Designing a minibinder against a DUF4304 protein

The target is a DUF4304 domain-containing protein from Weeksellaceae. Its sequence is: MNASEFFLFKLNQYLSEKGFKFLKSKKIFTKEIAGAEFIIQIKFDGRGGLTVLDWVRLIIKTNKEIIASKMYKNEITENGRLRFPTMYSQKALDYANKMNLKKLSEMNFEEKYPASRIISAFENFIHFLENDAIEFFTEKHFR

The site lies almost entirely on beta strands and mixes charged side chains with hydrophobic ones. The binder is a helical miniprotein of 76 residues, and it starts as: DVDKKVKEIVDKVKKIKKKTKTYEEKKKFDDALFEILNKLSERLEKVIKSGKTDEATKKEIEFLNKLIMALMDLID

Modelled complex:
Amino acid sequence: MNASEFFLFKLNQYLSEKGFKFLKSKKIFTKEIAGAEFIIQIKFDGRGGLTVLDWVRLIIKTNKEIIASKMYKNEITENGRLRFPTMYSQKALDYANKMNLKKLSEMNFEEKYPASRIISAFENFIHFLENDAIEFFTEKHFR
Amino acid sequence: DVDKKVKEIVDKVKKIKKKTKTYEEKKKFDDALFEILNKLSERLEKVIKSGKTDEATKKEIEFLNKLIMALMDLID
Repeated sequence: MNASEFFLFKLNQYLSEKGFKFLKSKKIFTKEIAGAEFIIQIKFDGRGGLTVLDWVRLIIKTNKEIIASKMYKNEITENGRLRFPTMYSQKALDYANKMNLKKLSEMNFEEKYPASRIISAFENFIHFLENDAIEFFTEKHFR
Repeated sequence: DVDKKVKEIVDKVKKIKKKTKTYEEKKKFDDALFEILNKLSERLEKVIKSGKTDEATKKEIEFLNKLIMALMDLID
């Protein structure tokens, strides 16, 4: 299991309790409420596996038509913190940033993705869901 | 007509995507497509909020919907 699979496994546990289904082939989480489909799509940065959430897309569909969507790029927000922090250890991040993919691929899983970084990235993403995602879905669907 | 117009745009974007070879080129393509998708989404919301129900507006909503969905499939 690589880091993205572990992250998605944890995320599916969380989102399934909220009524979302994970559609693995489309890499989306979807929930239907009162004739509307609420969709969360996650894209990981593809450099040497799964380092950073690159962006998140929120979509509301009614009758199979998009009525609202928003993409959240991984960028530094107004509070000075990265929207989606990396799961990479600092050493792995340094190799990735310098495009030293050979040394990055030589790192074992735990050296590359320490558990503390994975847990922190997941907790940060849950905070994003509970604030930004809920606000978007509430504002665009319910007014 | 909407379907033909959408296909024409998507085919041109697919041709550009196929020319990207390096990670950096693919990243730049995704970033540019991301910006286009945000602008299309903003336009869609504006058109929906206008409340207009005439045929030209319905065609624009259909066009934006189909184009957004097709372009979203091209982001890696």

Everything said here about binding, structures and outcomes alike, comes from computation rather than measurement. Each round changes the running best, at first the starting design, and is compared with it.

Round 1. What follows from lysine in place of Ser41 and leucine in place of Ile48, both in the binder's second helix?

Result: Predicted binding is weaker, and the starting design stays. Neither version can be placed reliably on the target, so contacts cannot explain the difference.

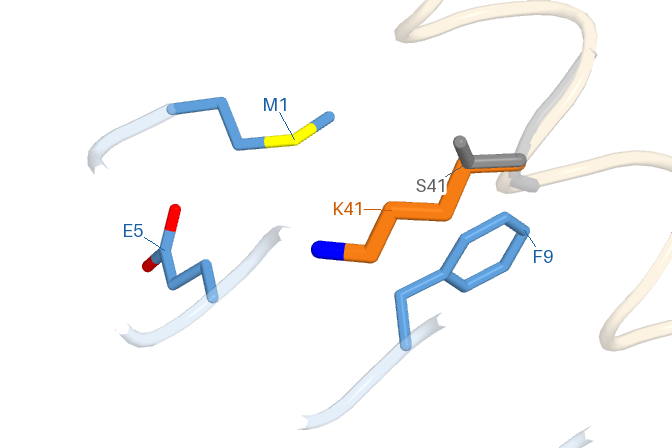
Lysine in place of Ser41 near target Met1, Glu5 and Phe9, with the old binder laid onto the new pose, the old side chain gray, the new one orange and target residues blue. Only one of the repeated predictions is pictured each time, with dashes for its possible hydrogen bonds; only those that persist from model to model count as bonds in the text.

Round 2. What about serine in place of Asp1 at the binder's tip, glutamine in place of Asp30 in helix 2, and arginine in place of Ile61 in helix 3?

Result: Predicted affinity increases greatly, and all three changes carry forward. The binder now takes a definite position. Gln30 hydrogen-bonds to target Asp54, which the old aspartate would probably repel, and Arg61 forms a salt bridge with target Glu65, something isoleucine cannot do. Ser1 has no lasting contact. The two polar pairings plausibly explain the gain, though neither is tested alone here.

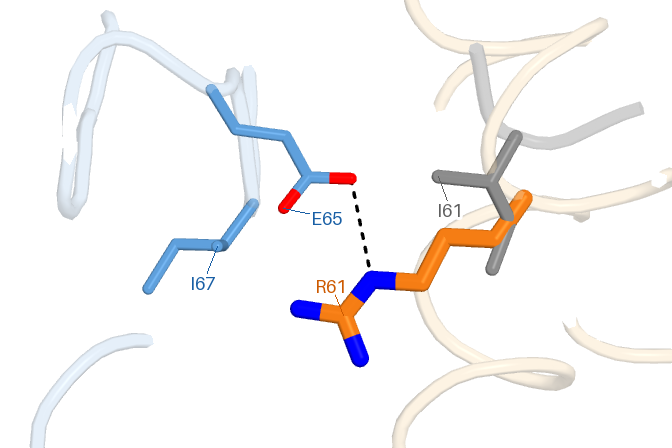
Arginine in place of Ile61, with target Glu65 and Ile67.

Round 3. How does the binder fare with glutamate in place of Lys27 in helix 2, plus leucine in place of Arg61 and tyrosine in place of Met72 in helix 3?

Result: It is far less likely to bind, by the model, and loses its defined position. In the running best, Lys27 pairs with target Asp45 and Asp54, Arg61 pairs with target Glu65, and Met72 rests against target Arg57 and Ile59. Removing both positive charges and facing the aspartates with an acid is a likely cause, although the bulkier tyrosine may contribute.

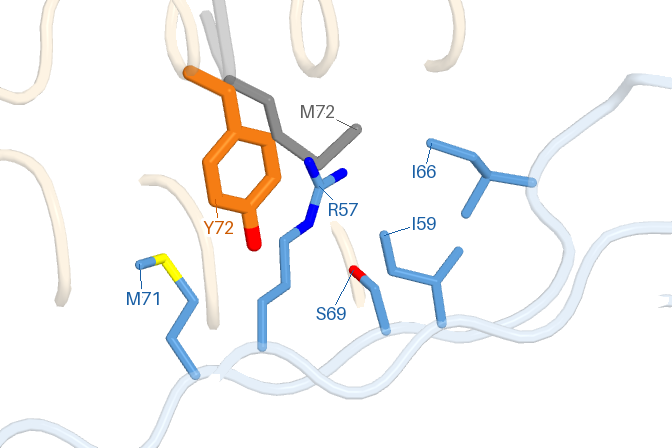
Tyrosine in place of Met72, with target Arg57, Ile59, Ile66, Ser69 and Met71.

Round 4. What comes of tyrosine in place of Asp31 in helix 2 and phenylalanine in place of Ile75 in the binder's tail?

Result: The pair is expected to hurt and is dropped. Position 31 trades a salt bridge with target Lys73 for simple packing, while Phe75 meets the same target residues as isoleucine, Trp55 and Met71. The rings seem to add bulk without finding new partners.

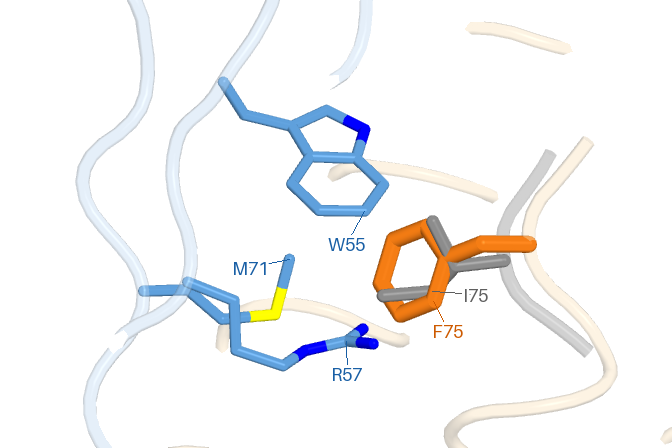
Phenylalanine in place of Ile75, with target Trp55, Arg57 and Met71.

Round 5. What does isoleucine in place of Phe34, in helix 2, do?

Result: Predicted binding is much stronger, making this the running best. Phenylalanine lies against target Met71 and Lys73, whereas isoleucine lies against Trp55 and Met71. Binder Asn38 also gains contact with target Met71, although the salt bridge from Asp31 to target Lys73 disappears. The smaller, branched side chain may let the helix settle better onto this hydrophobic patch.

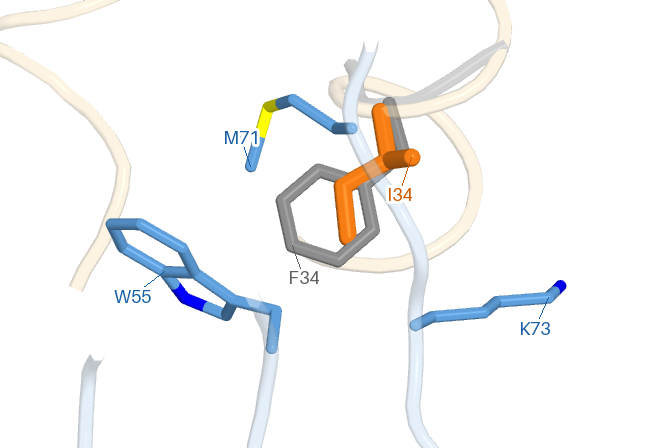
Isoleucine in place of Phe34, with target Trp55, Met71 and Lys73.

Round 6. And proline in place of Asp31, a turn earlier in that helix?

Result: Predicted affinity decreases, so aspartate stays. Asp31 only grazes target Lys73; in the variant, both Pro31 and Ile34 press against it, and binder Met72 leaves target Ile59. Proline lacks a backbone hydrogen-bond donor and may distort the helix.

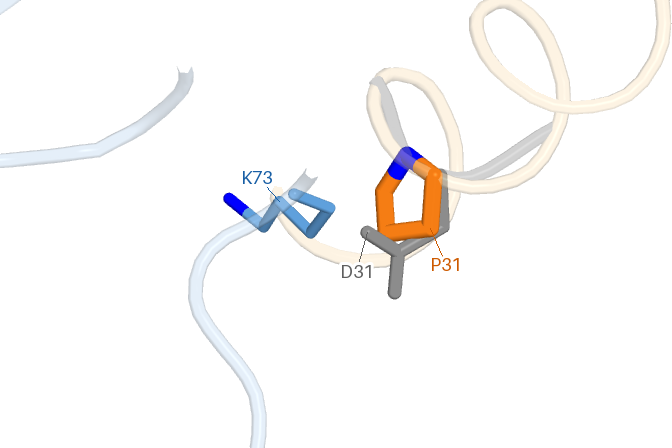
Proline in place of Asp31, beside target Lys73.

Round 7. What happens with glutamate in place of Met69 in helix 3 and valine in place of Ile75 in the tail?

Result: The variant is superior by the score, and both changes are kept. Glu69 touches target Ile66 just as methionine does. Val75 keeps target Trp55 but gives up Met71, while binder Met72 gains both and loses target Ile59. The shorter valine may make room for Met72, but the credit cannot be divided between the changes.

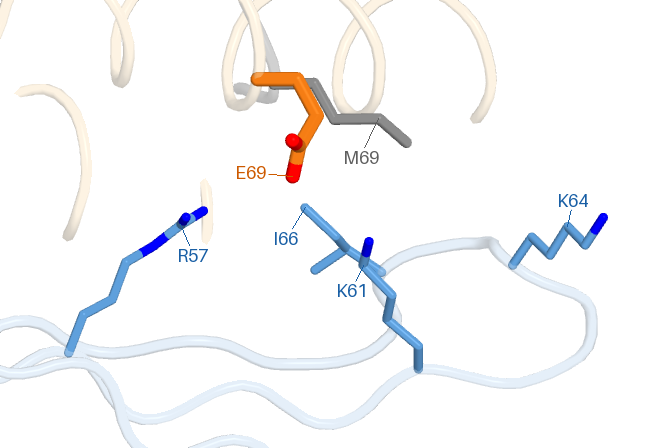
Glutamate in place of Met69, with target Arg57, Lys61, Lys64 and Ile66.

Round 8. What is the effect of histidine in place of Leu37 in helix 2, with alanine in place of Arg61 and valine in place of Glu69 in helix 3?

Result: Predicted binding is weaker, and the running best stands. Leu37 touches target Met71; histidine also reaches Arg57, Ser69 and Lys70, hydrogen-bonding to the first two. However, Ala61 loses the salt bridge to target Glu65, and Val69 scarcely reaches target Ile66. Hydrogen bonds from binder Ser41 to target Ser69 and from the Asp76 backbone to target Trp55 also vanish. These losses may outweigh whatever histidine adds.

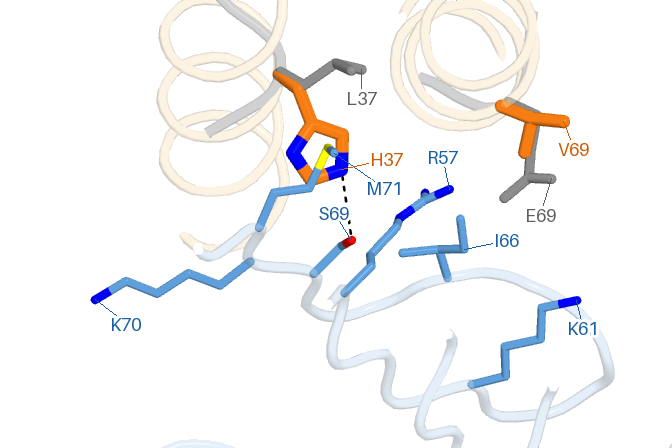
Histidine in place of Leu37 and valine in place of Glu69, with target Arg57, Ile66, Ser69, Lys70 and Met71.

Round 9. What about isoleucine in place of Gln30 and histidine in place of Lys49, both in helix 2, with glutamate in place of Val75 in the tail?

Result: Predicted affinity decreases sharply, and the model finds no dependable placement. Isoleucine cannot make Gln30's hydrogen bond to target Asp54, and glutamate puts a charge where valine meets target Trp55. Either could be costly. Lys49 has no regular partner on the target, making that change a less likely cause.

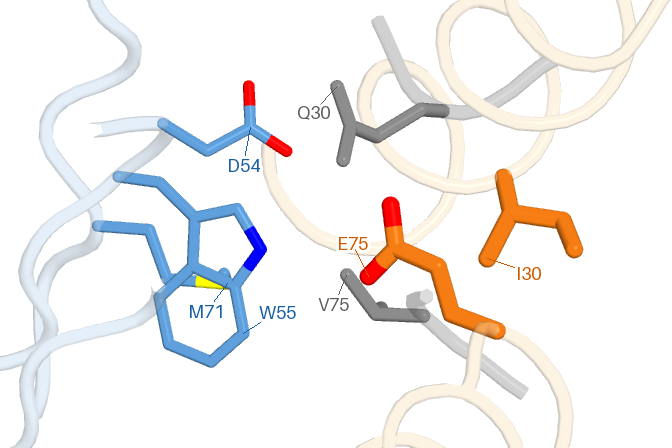
Glutamate in place of Val75 and isoleucine in place of Gln30, laid onto the earlier design's pose, with target Asp54, Trp55 and Met71.

Round 10. How does lysine in place of Arg61, in helix 3, compare?

Result: It is inferior by the score, so arginine stays. The charge is unchanged, yet the salt bridge with target Glu65 is lost and lysine finds no stable contact. Arginine's longer reach and broad guanidinium group probably matter here.

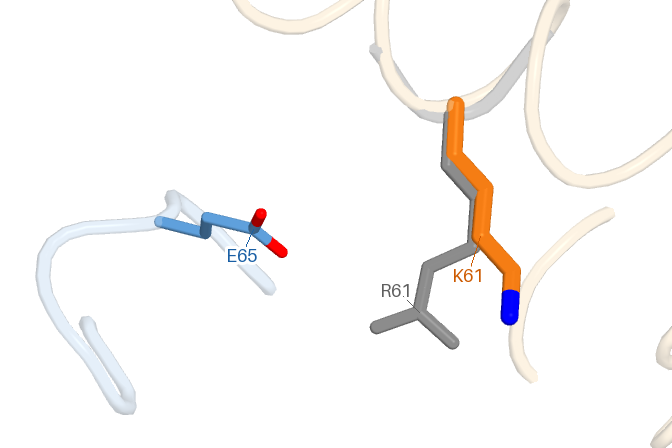
Lysine in place of Arg61, with target Glu65.

Round 11. What follows from aspartate in place of Asn65, a turn further along helix 3?

Result: The change is expected to hurt badly and leaves the binder's position uncertain. Asn65 nestles against target Glu65 and Ile66 and hydrogen-bonds to the Ile66 backbone. Aspartate has nearly the same shape, so the likely faults are its missing amide donor and its negative charge beside Glu65.

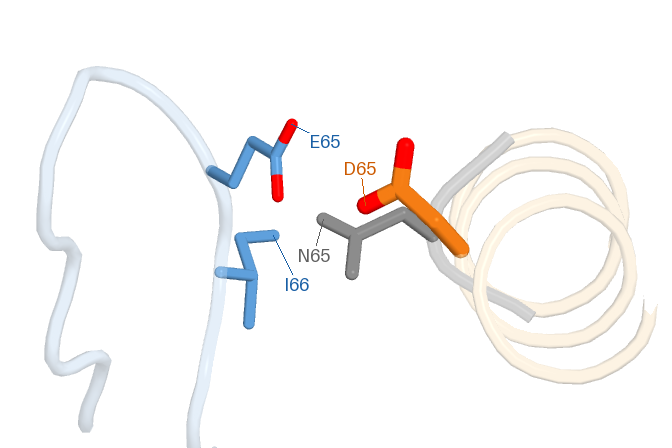
Aspartate in place of Asn65, with target Glu65 and Ile66.

Round 12. What does arginine in place of Glu45, in helix 2, bring?

Result: Predicted affinity is about the same, and glutamate stays. Glu45 touches target Ala68 and forms a salt bridge with target Lys140. Arginine pairs with target Glu139 instead, but sits near the like charge of Lys140. Binder Leu37 loses target Met71, while Met72 trades target Trp55 and Met71 for Ile59, Ile66 and a backbone hydrogen bond to Arg57. Gains and losses appear to cancel.

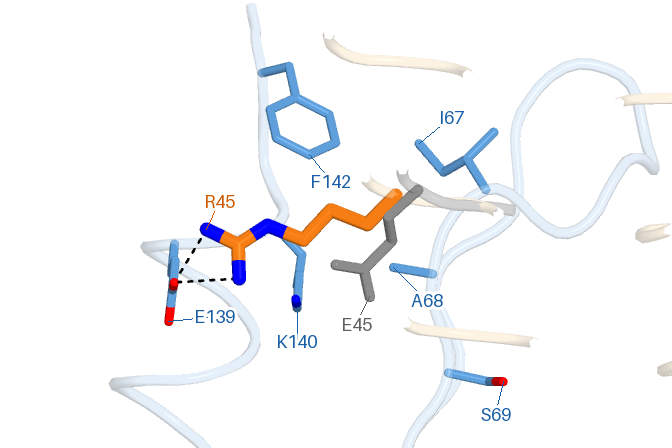
Arginine in place of Glu45, with target residues including Ala68, Glu139 and Lys140.

Round 13. What happens with phenylalanine in place of Ile34 in helix 2 and leucine in place of Ile68 in helix 3?

Result: Predicted binding is much weaker, and neither is kept. Phe34 retains target Trp55 and Met71 and adds Lys73, while binder Tyr23 loses its hydrogen bond to target Asp45. Leu68 rests on target Ile66, which isoleucine only brushes. Round 5 points to phenylalanine as the likelier cause, perhaps because its bulk shifts the helix.

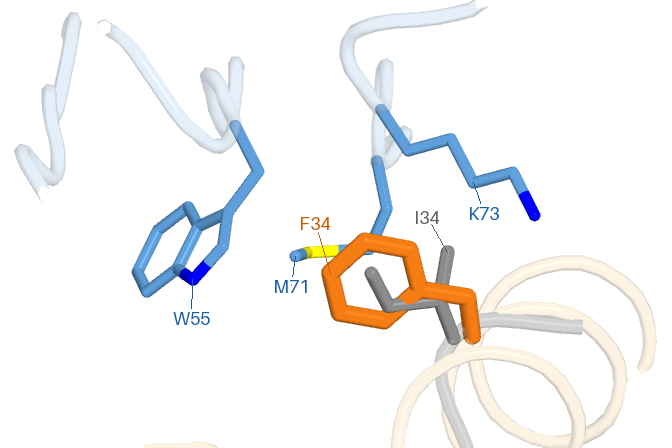
Phenylalanine in place of Ile34, with target Trp55, Met71 and Lys73.

Round 14. How does phenylalanine in place of Leu44, in helix 2, fare?

Result: By the model, this variant is far less likely to bind. Leu44 fits against target Ile66 and Ile67, whereas the ring hardly meets Ile66. Binder Asn65 and Glu69 lose Ile66 too, including the hydrogen bond to its backbone, suggesting that the ring pushes helix 3 off the strand.

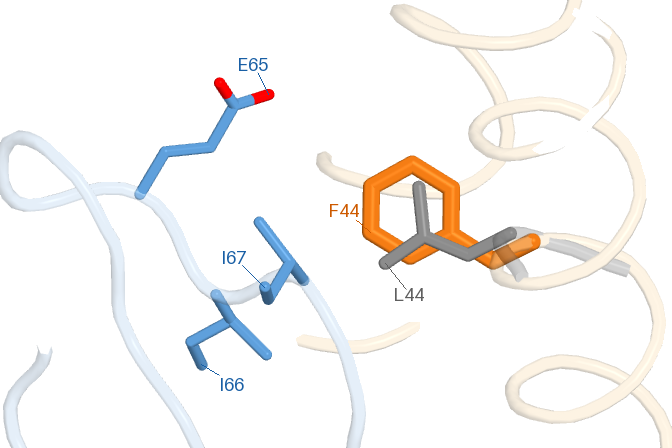
Phenylalanine in place of Leu44, with target Glu65, Ile66 and Ile67.

Round 15. What about leucine in place of Ile48 in helix 2, this time alone?

Result: Predicted binding is essentially unchanged, and isoleucine stays. Both isomers contact target Ile67, so either shape seems to serve. The hydrogen bond from the binder's Asp76 backbone to target Trp55 disappears without evident cost.

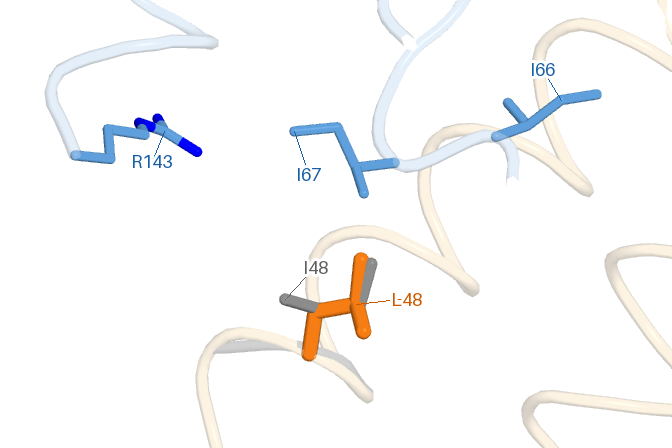
Leucine in place of Ile48, with target Ile66, Ile67 and Arg143.

Round 16. What comes of phenylalanine in place of Ser41, in helix 2?

Result: Predicted affinity decreases steeply. Serine's hydrogen bond to target Ser69 gives way to a ring lying across target Ser69, Lys70 and Met71. The helix may run too close to the strand here to accommodate that bulk.

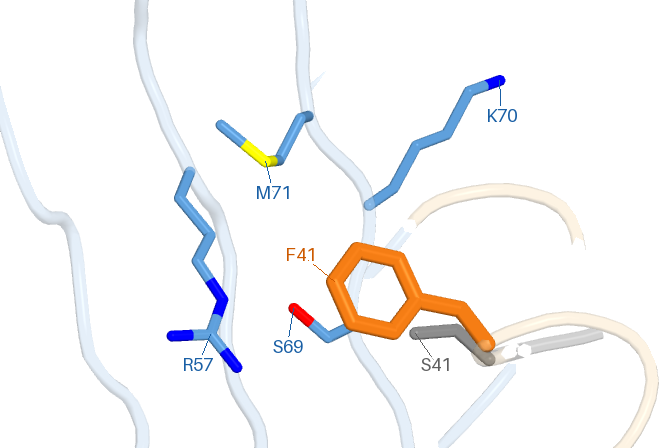
Phenylalanine in place of Ser41, with target Arg57, Ser69, Lys70 and Met71.

Round 17. And alanine in place of both Lys12 in helix 1 and Ser41 in helix 2?

Result: The variant is about level by the score, and the running best stands. Position 12 has no persistent target contact either way. Ala41 loses the hydrogen bond and merely skims target Ser69, which suggests that small size matters more here than that bond.

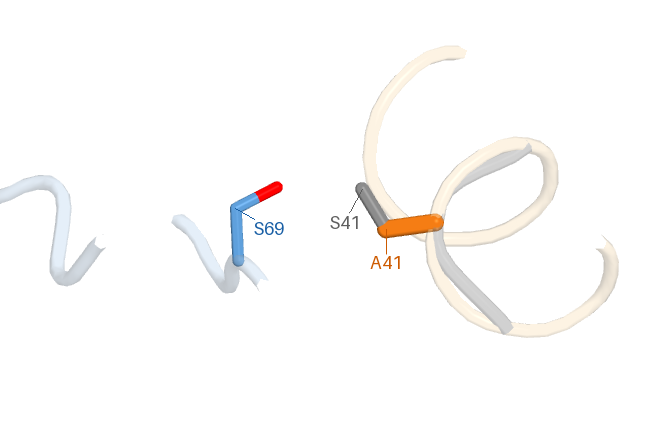
Alanine in place of Ser41, with target Ser69.

Round 18. What does arginine in place of Lys27, in helix 2, do?

Result: It is expected neither to help nor to hurt much, and lysine stays. Lys27 bridges target Asp45 and Asp54. Arginine keeps only the Asp54 salt bridge and leans on target Arg47, where added packing may offset the lost pairing and the nearby like charge.

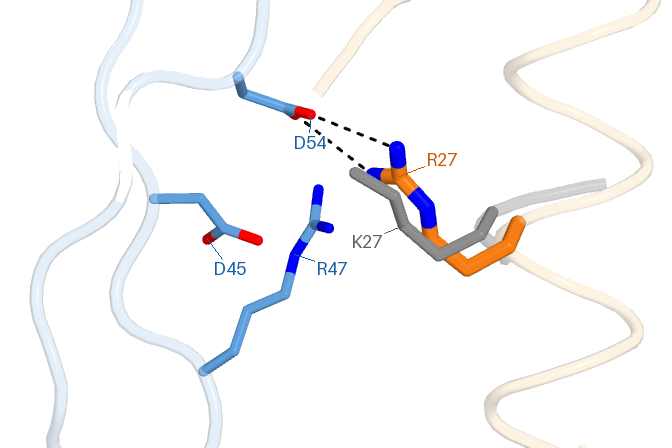
Arginine in place of Lys27, with target Asp45, Arg47 and Asp54.

The best design overall comes from round 7, with far stronger predicted binding than the start. It carries Ser1, Gln30, Ile34, Arg61, Glu69 and Val75: SVDKKVKEIVDKVKKIKKKTKTYEEKKKFQDALIEILNKLSERLEKVIKSGKTDEATKKEREFLNKLIEALMDLVD

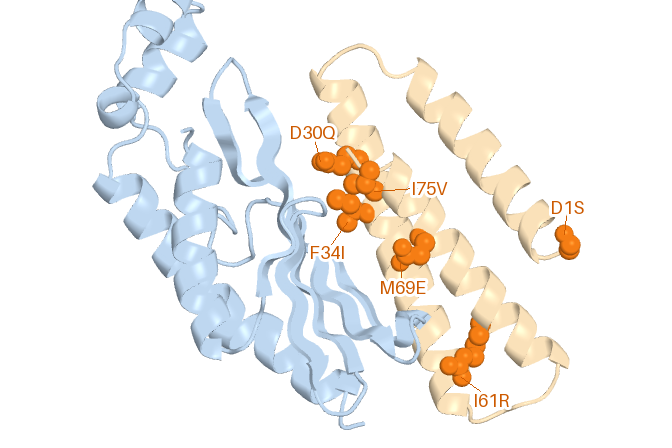
The final complex, with the target pale blue, the binder pale orange and side chains that differ from the start as orange spheres.

The predictions favor a binder whose second and third helices cover the target's hydrophobic strand residues, with polar partners on either side. At one end, target Asp45 and Asp54 suit a positive side chain at binder position 27 and neutral hydrogen-bonding ones, Tyr23 and Gln30. At the other, target Glu65 prefers arginine at position 61, and the backbone of target Ile66 suits the amide of Asn65.

Between them, the predictions favor medium-sized nonpolar side chains: binder Ile34, Leu37, Met72 and Val75 over target Trp55 and Met71, and Leu44 with isoleucine or leucine at 48 over target Ile66 and Ile67. Position 41 does best small, while 45 accepts glutamate or arginine. By the model, the things to avoid are phenylalanine at 34, 41 or 44, proline at 31, and acidic side chains facing the target's Asp45, Asp54 or Glu65.